A helical minibinder against a RidA family protein

The surface covered by the binder lay on a RidA family protein from Alphaproteobacteria. It comprised a short helix and neighbouring loops, where nonpolar side chains sat among charged and polar groups.

Target sequence: MKNRIFAGVPSEEMAGYAKAVIVGTTVYVSGTTGRDPDTGNFPDNAAQQARNALASIDKALRQAGGSLANAVVSRVYVVDQACAADVTAVLGEVFRDIRPTSTMLICEIPAPGAKVEIEITASLEC

Starting binder sequence: SAEEVKRLKIFVKEAMEMTRAYFDMAERILGGREDPNVERTRRKLEKLEREAQRLIENPESTEEELREALARAIALFREVQALIRELRRQQ

In silico complex, binder last:
Amino acid sequence: MKNRIFAGVPSEEMAGYAKAVIVGTTVYVSGTTGRDPDTGNFPDNAAQQARNALASIDKALRQAGGSLANAVVSRVYVVDQACAADVTAVLGEVFRDIRPTSTMLICEIPAPGAKVEIEITASLEC
Amino acid sequence: SAEEVKRLKIFVKEAMEMTRAYFDMAERILGGREDPNVERTRRKLEKLEREAQRLIENPESTEEELREALARAIALFREVQALIRELRRQQ
Repeated sequence: MKNRIFAGVPSEEMAGYAKAVIVGTTVYVSGTTGRDPDTGNFPDNAAQQARNALASIDKALRQAGGSLANAVVSRVYVVDQACAADVTAVLGEVFRDIRPTSTMLICEIPAPGAKVEIEITASLEC
Repeated sequence: SAEEVKRLKIFVKEAMEMTRAYFDMAERILGGREDPNVERTRRKLEKLEREAQRLIENPESTEEELREALARAIALFREVQALIRELRRQQ
């Protein structure tokens, strides 16, 4: 039976997804936006949104027995070039010693106010 | 508890935002044409949006009221999904 982690947010039921799925030692974390956990609002600053998203992902990974240190694949979606620059700085800081593979694309993100969305795959063996 | 009420208010807000986004998608598919089902769904959405906002703004809102509003938002989301499928079938 596959292990699933839920953040408990309504979109999980509405869109039929889990926050993370554990398959053996691999943890697949859903694309995560950067809402402030205390207000539910998106900060105006894309770098802050990226930090919020990574904190949320790290929380899910810790529930799976890992952390961001276990990240092996990173996919990052940003809404424009200015956001890409701001988010890249955060990724460079956070992942300096972790070095997951990385993809960054400029694209629309469905949630109004979202400037970044981050998808992480992790391996508990690392 | 006060923490659960705060959490439920955020969830109601998020569910309503997603439902509105999908309804706006239905209106784009409709393209300015008239459709009684779309009009009925719009009225339901607007009514629920007003009620949800009132509950979110009211410091005395209960967990029960907020859980009910959340359930209604999710149910309306399912109605909007069905509406989108029907509108696409008509094209």

The 91-residue binder met this surface with its first and third helices, covering the target's stretch from Gly8 to Met14 and its loop from Arg35 to Asn41. All structures were computed, and each gain or loss in binding reflects how a structure prediction model rated that candidate's interface, not a measurement. Each candidate was made by changing binder residues in the incumbent, the best design up to that point.

1. Ala15→Met + Met18→Leu, both in the first helix, was predicted to be severely damaging. In the incumbent, Ala15 rested against the target's Pro10 and Met14, and Met18 against its Ser11 and Met14. The model could not place the candidate with confidence. A long methionine may not have fitted where alanine had, but the two changes were not separated.

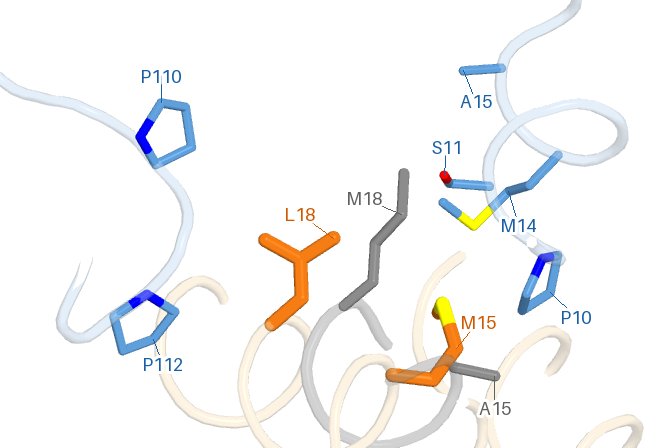
Ala15→Met + Met18→Leu, with old side chains in gray, new ones in orange, and target residues including Pro10, Ser11 and Met14 in blue. Dashes in these pictures mark polar contacts in a single prediction; some don't hold up in repeat predictions, and the text doesn't count them.

2. Phe77→Met + Arg78→His, in the third helix, left the design far less likely to bind, by the model. Phe77 had lain against the target's Met14, while Arg78 only grazed its Glu13. No reliable arrangement of the complex emerged. Aromatic rings pair well with methionine, so losing the ring was a plausible cause.

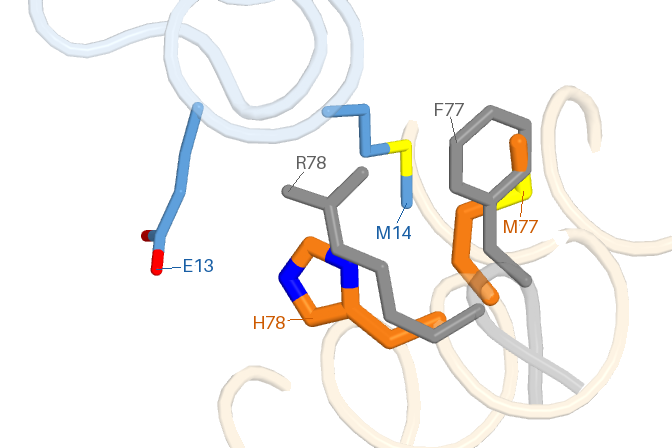
Phe77→Met + Arg78→His beside the target's Glu13 and Met14.

3. With Lys6→His + Ile10→Trp, early in the first helix, binding became less likely in the model. Position 6 shifted from the target's Asp38 to Thr39. The tryptophan kept isoleucine's contact with target Gly40, but left Thr39 and reached Val9 and Arg35. The bulky ring or the loss of a positive charge near Asp38 could have been responsible.

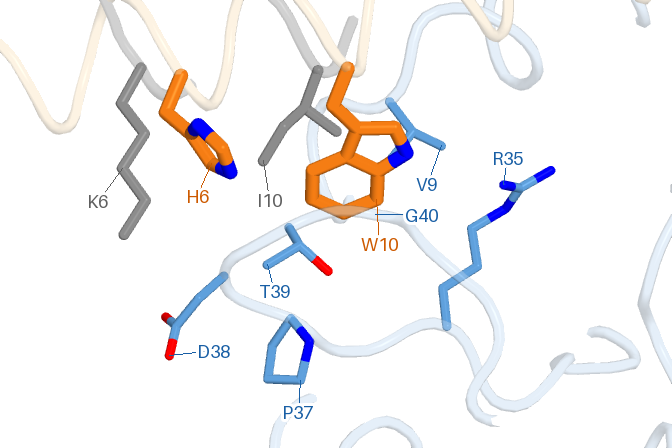
Lys6→His + Ile10→Trp with the target's Val9, Arg35, Asp38, Thr39 and Gly40.

4. Ile74→Val, in the third helix, was predicted to be tolerated without benefit, and the incumbent stayed. The shorter side chain still touched the target's Met14 but no longer reached Glu13, while the binder's Lys6 gained a salt bridge to target Asp38. Nonpolar contact with the glutamate seemed to be worth little.

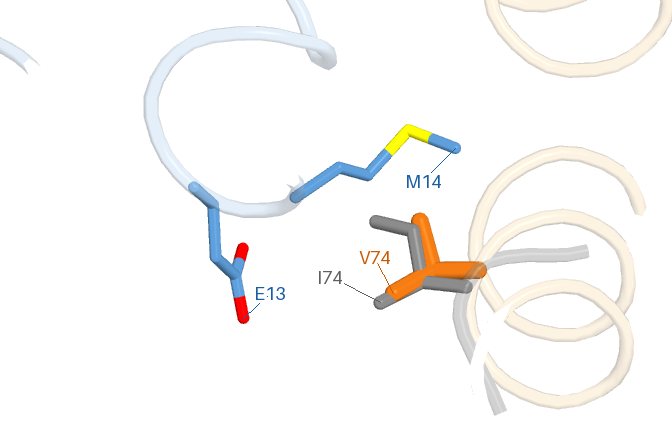
Ile74→Val next to the target's Glu13 and Met14.

5. The model predicted Thr19→Leu + Phe77→Ala to be damaging. Thr19, in the first helix, had only brushed the target's Met14, and leucine found no lasting contact. Alanine at 77 still touched Met14, though a methyl group offers much less surface than a ring, which may explain the decline.

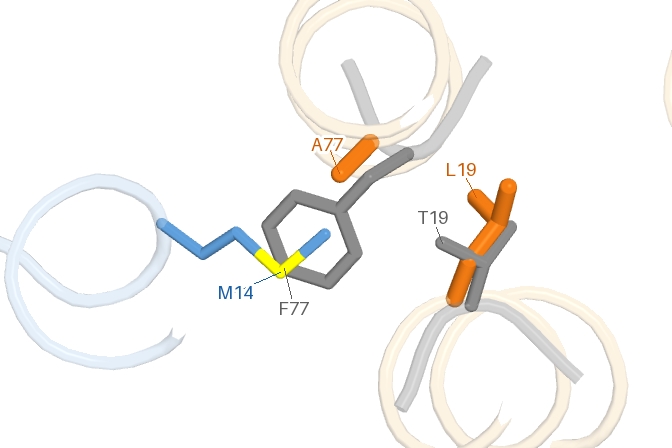
Thr19→Leu + Phe77→Ala around the target's Met14.

6. Ala15→Thr alone made the design less likely to bind, by the model. Threonine kept the contact with target Met14 but lost Pro10, and the binder's Met18 exchanged the target's Ser11 and Met14 for Ala111. The branched, polar side chain apparently disturbed a close fit, with effects reaching a helical turn away.

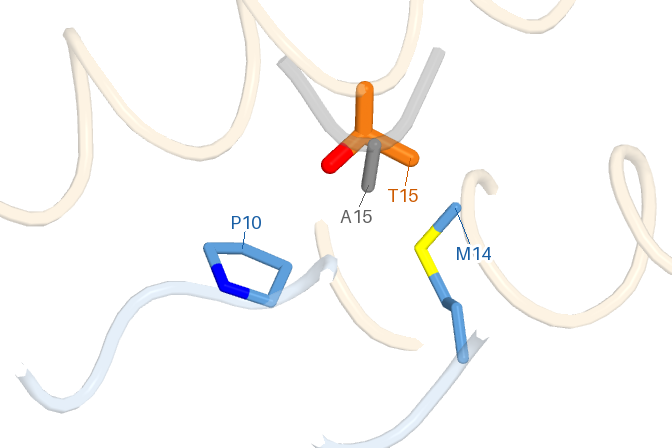
Ala15→Thr facing the target's Pro10 and Met14.

7. Arg7→Lys + Ile74→Lys was predicted to be advantageous and became the incumbent. Lys74 retained the contacts with the target's Glu13 and Met14, added Pro10, and formed a salt bridge with Glu13. Lysine plausibly suited this spot because its hydrocarbon stem can cover nonpolar groups while its tip meets an acid. In the first helix, position 7 lost a marginal contact with target Gly8, Lys6 gained a salt bridge to target Asp38, and Lys13 came near the like charge of target Arg35. Neither change was tested alone.

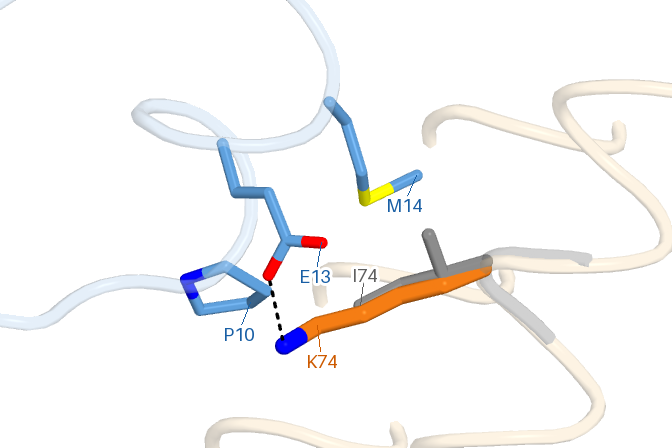
Ile74→Lys with the target's Pro10, Glu13 and Met14.

8. Glu17→Asp, in the first helix, raised the modelled likelihood of binding and was carried forward. The shorter acid preserved the salt bridge to the target's Arg35 and also met Pro112. The binder's Lys13 left the vicinity of Arg35, touched target Gly40 and hydrogen-bonded to the backbone of Thr39. The binder's Glu14 lost its own bridge to Arg35 but gained contact with target Val9. A closer fit with less charge repulsion may have outweighed that loss.

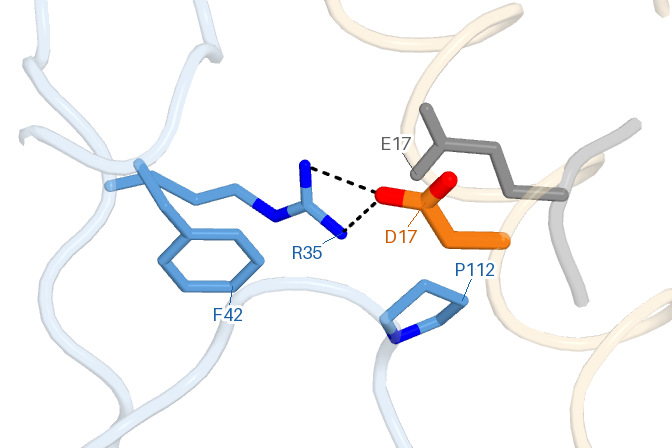
Glu17→Asp among the target's Arg35, Phe42 and Pro112.

9. For Ala15→Asn + Phe77→Leu, the prediction was severe damage. Both original residues had touched the target's Met14, and the alanine also touched Pro10. The model found no dependable placement, so new contacts could not be read. The result agreed with earlier losses on enlarging position 15 or removing the ring at 77.

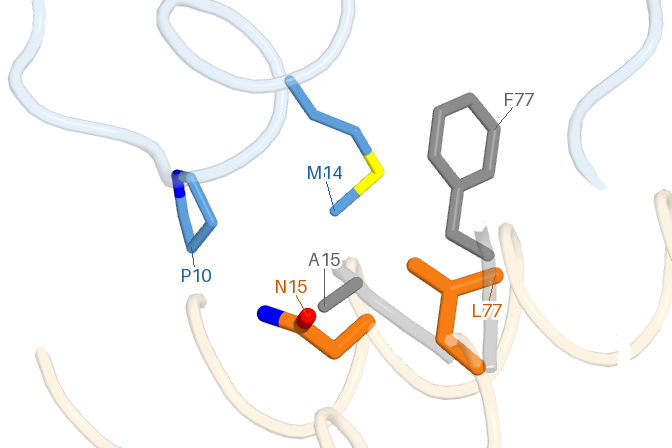
Ala15→Asn + Phe77→Leu near the target's Pro10 and Met14.

10. Lys6→Ile + Phe11→His was about as likely to bind as the incumbent, by the model, and was not kept. Isoleucine gave up the salt bridge to the target's Asp38 and scarcely reached that residue. Phe11, in the first helix, had covered the target's Gly8, Val9 and Pro10, and histidine still covered the last two. The bridge appeared dispensable here, and a smaller ring adequate.

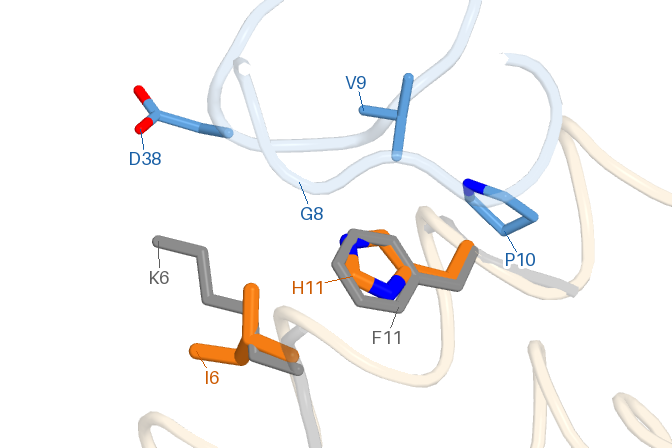
Lys6→Ile + Phe11→His with the target's Gly8, Val9, Pro10 and Asp38.

11. Ile10→Ala + Phe11→Leu made binding much less likely in the model. Alanine held the target's Thr39 but lost Gly40, and leucine held Val9 and Pro10 but lost Gly8. Hydrogen bonds also disappeared, from the binder's Lys13 to target Thr39 and Asn41, and from its Glu14 to the backbone of target Ser11. The original nonpolar pair may have helped to seat these polar neighbours.

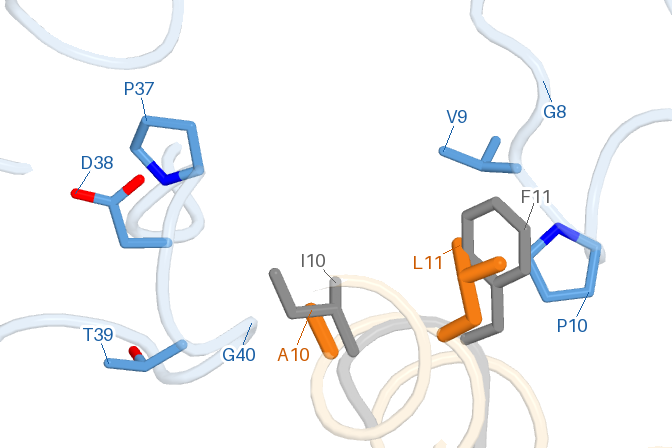
Ile10→Ala + Phe11→Leu beside the target's Gly8 to Pro10 and Pro37 to Gly40.

12. Phe11→Trp was predicted to be neutral, leaving the incumbent in place. The larger ring lay over the same target residues, Gly8, Val9 and Pro10, so its extra area seemed to find no use.

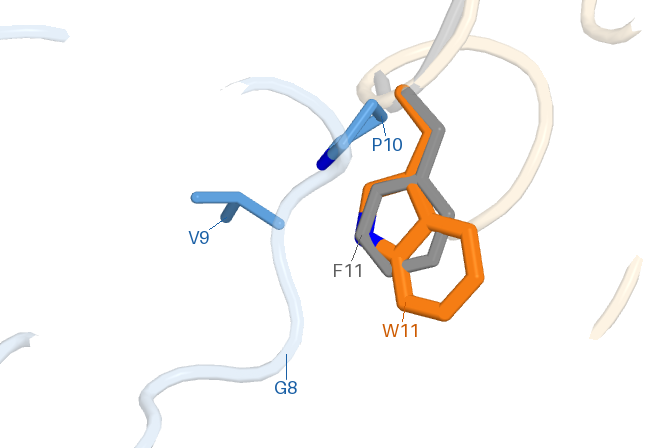
Phe11→Trp over the target's Gly8, Val9 and Pro10.

13. Phe11→Tyr was tolerated in the prediction but did not displace the incumbent. Tyrosine preserved the ring's contacts and added a hydrogen bond to the backbone of target Gly8. Such a bond may yield little when it merely replaces one to water.

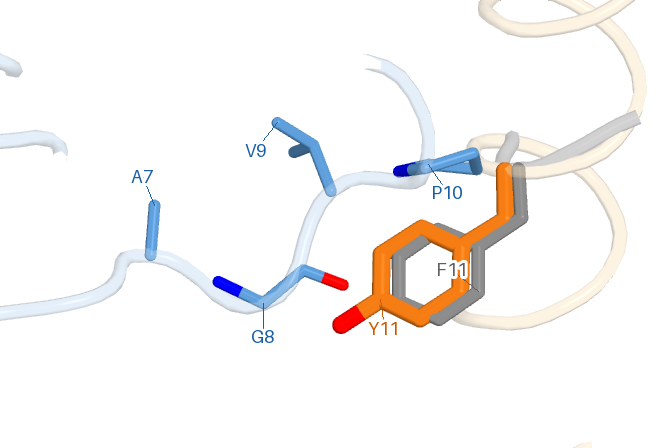
Phe11→Tyr alongside the target's Ala7, Gly8, Val9 and Pro10.

14. Glu14→Asp + Met18→Leu, in the first helix, was more likely to bind, by the model, and became the incumbent. Aspartate no longer reached the target's Arg35, but stayed against Val9, Pro10 and Ser11 and kept the hydrogen bonds to that serine's backbone and side chain. Leucine retained target Ser11 and Met14 while losing target Ala15. The binder's own Ala15 lost target Pro10, and its Lys74 lost the bridge to target Glu13. These contacts did not explain the gain. Leucine's acceptance here did suggest that Ala15→Met had been the difficulty in the first candidate.

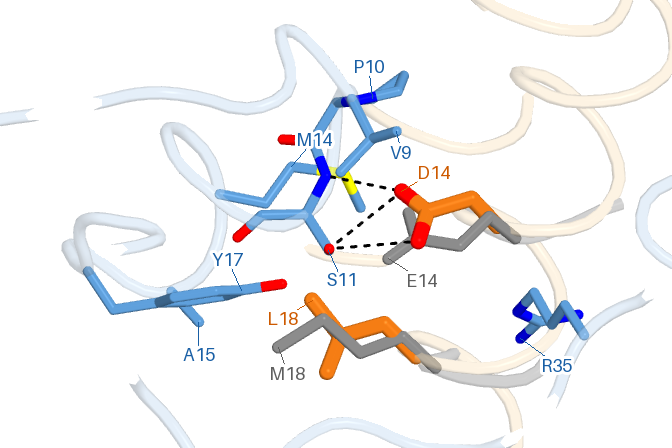
Glu14→Asp + Met18→Leu with the target's Val9, Pro10, Ser11, Met14, Ala15 and Arg35.

15. Phe11→His + Asp14→Thr was predicted to be highly damaging. Each new residue touched only the target's Pro10, and the hydrogen bonds to its Ser11 were gone. Since histidine had been tolerated in an earlier pairing, removal of the carboxylate was the likelier cause.

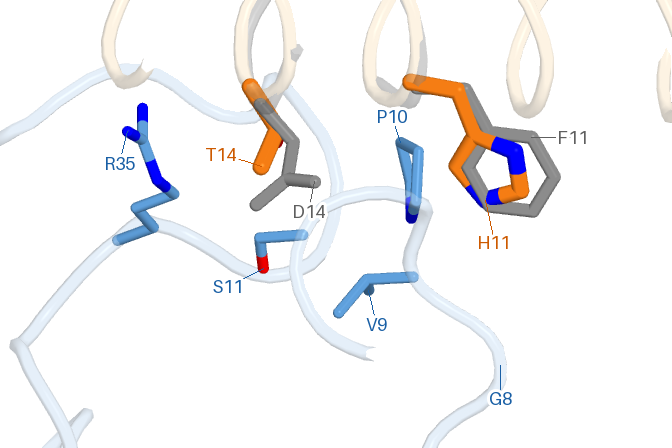
Phe11→His + Asp14→Thr against the target's Gly8, Val9, Pro10 and Ser11.

16. Lys13→Tyr + Asp14→Gln sharply lowered the modelled likelihood of binding. Tyrosine maintained lysine's contact with the target's Gly40 and its hydrogen bond to Asn41. Glutamine, however, left the target's Val9, Pro10 and Ser11 for Arg35. The binder's Lys74 regained its bridge to target Glu13, while Lys6 lost its bridge to target Asp38. The missing bonds to Ser11 again offered the simplest explanation.

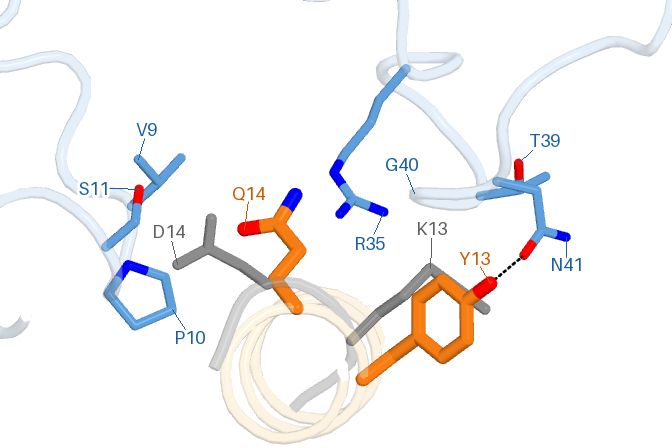
Lys13→Tyr + Asp14→Gln with the target's Val9, Pro10, Ser11, Arg35, Gly40 and Asn41.

The best design overall was candidate 14, which carried Arg7→Lys + Glu14→Asp + Glu17→Asp + Met18→Leu + Ile74→Lys. By the model it was far more likely to bind than the starting design, and its interface was predicted with confidence.

Final binder sequence: SAEEVKKLKIFVKDAMDLTRAYFDMAERILGGREDPNVERTRRKLEKLEREAQRLIENPESTEEELREALARAKALFREVQALIRELRRQQ

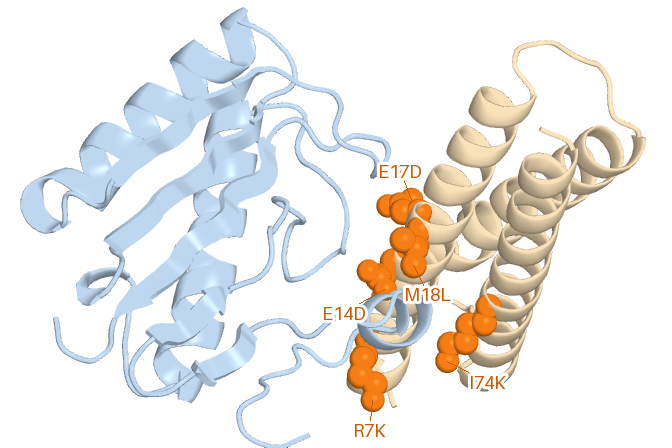
The whole final complex, with the target in pale blue, the binder in pale orange and the side chains that differ from the start as orange spheres.

The predictions favored two short acids on the binder's first helix: Asp14, hydrogen-bonded to the target's Ser11, and Asp17, paired with its Arg35. Around the target's Met14, they favored a small alanine at binder position 15, leucine at 18, phenylalanine at 77 and lysine at 74, although the evidence for the last three came from paired changes. Isoleucine at binder position 10 suited the target's Thr39 and Gly40, with the binder's Lys13 bonding to target Asn41 nearby. Position 11 accepted several aromatic rings over the target's Val9 and Pro10. The binder's Arg20, Ala21 and Arg28 extended the final interface to the target's Pro112, Pro110 and Glu108, respectively, but were never varied.

The predictions argued against enlarging binder position 15, removing the ring at 77, replacing the acid at 14 with a neutral residue, or trimming positions 10 and 11 together. An additional hydrogen bond or salt bridge was not by itself a reliable sign of better predicted binding.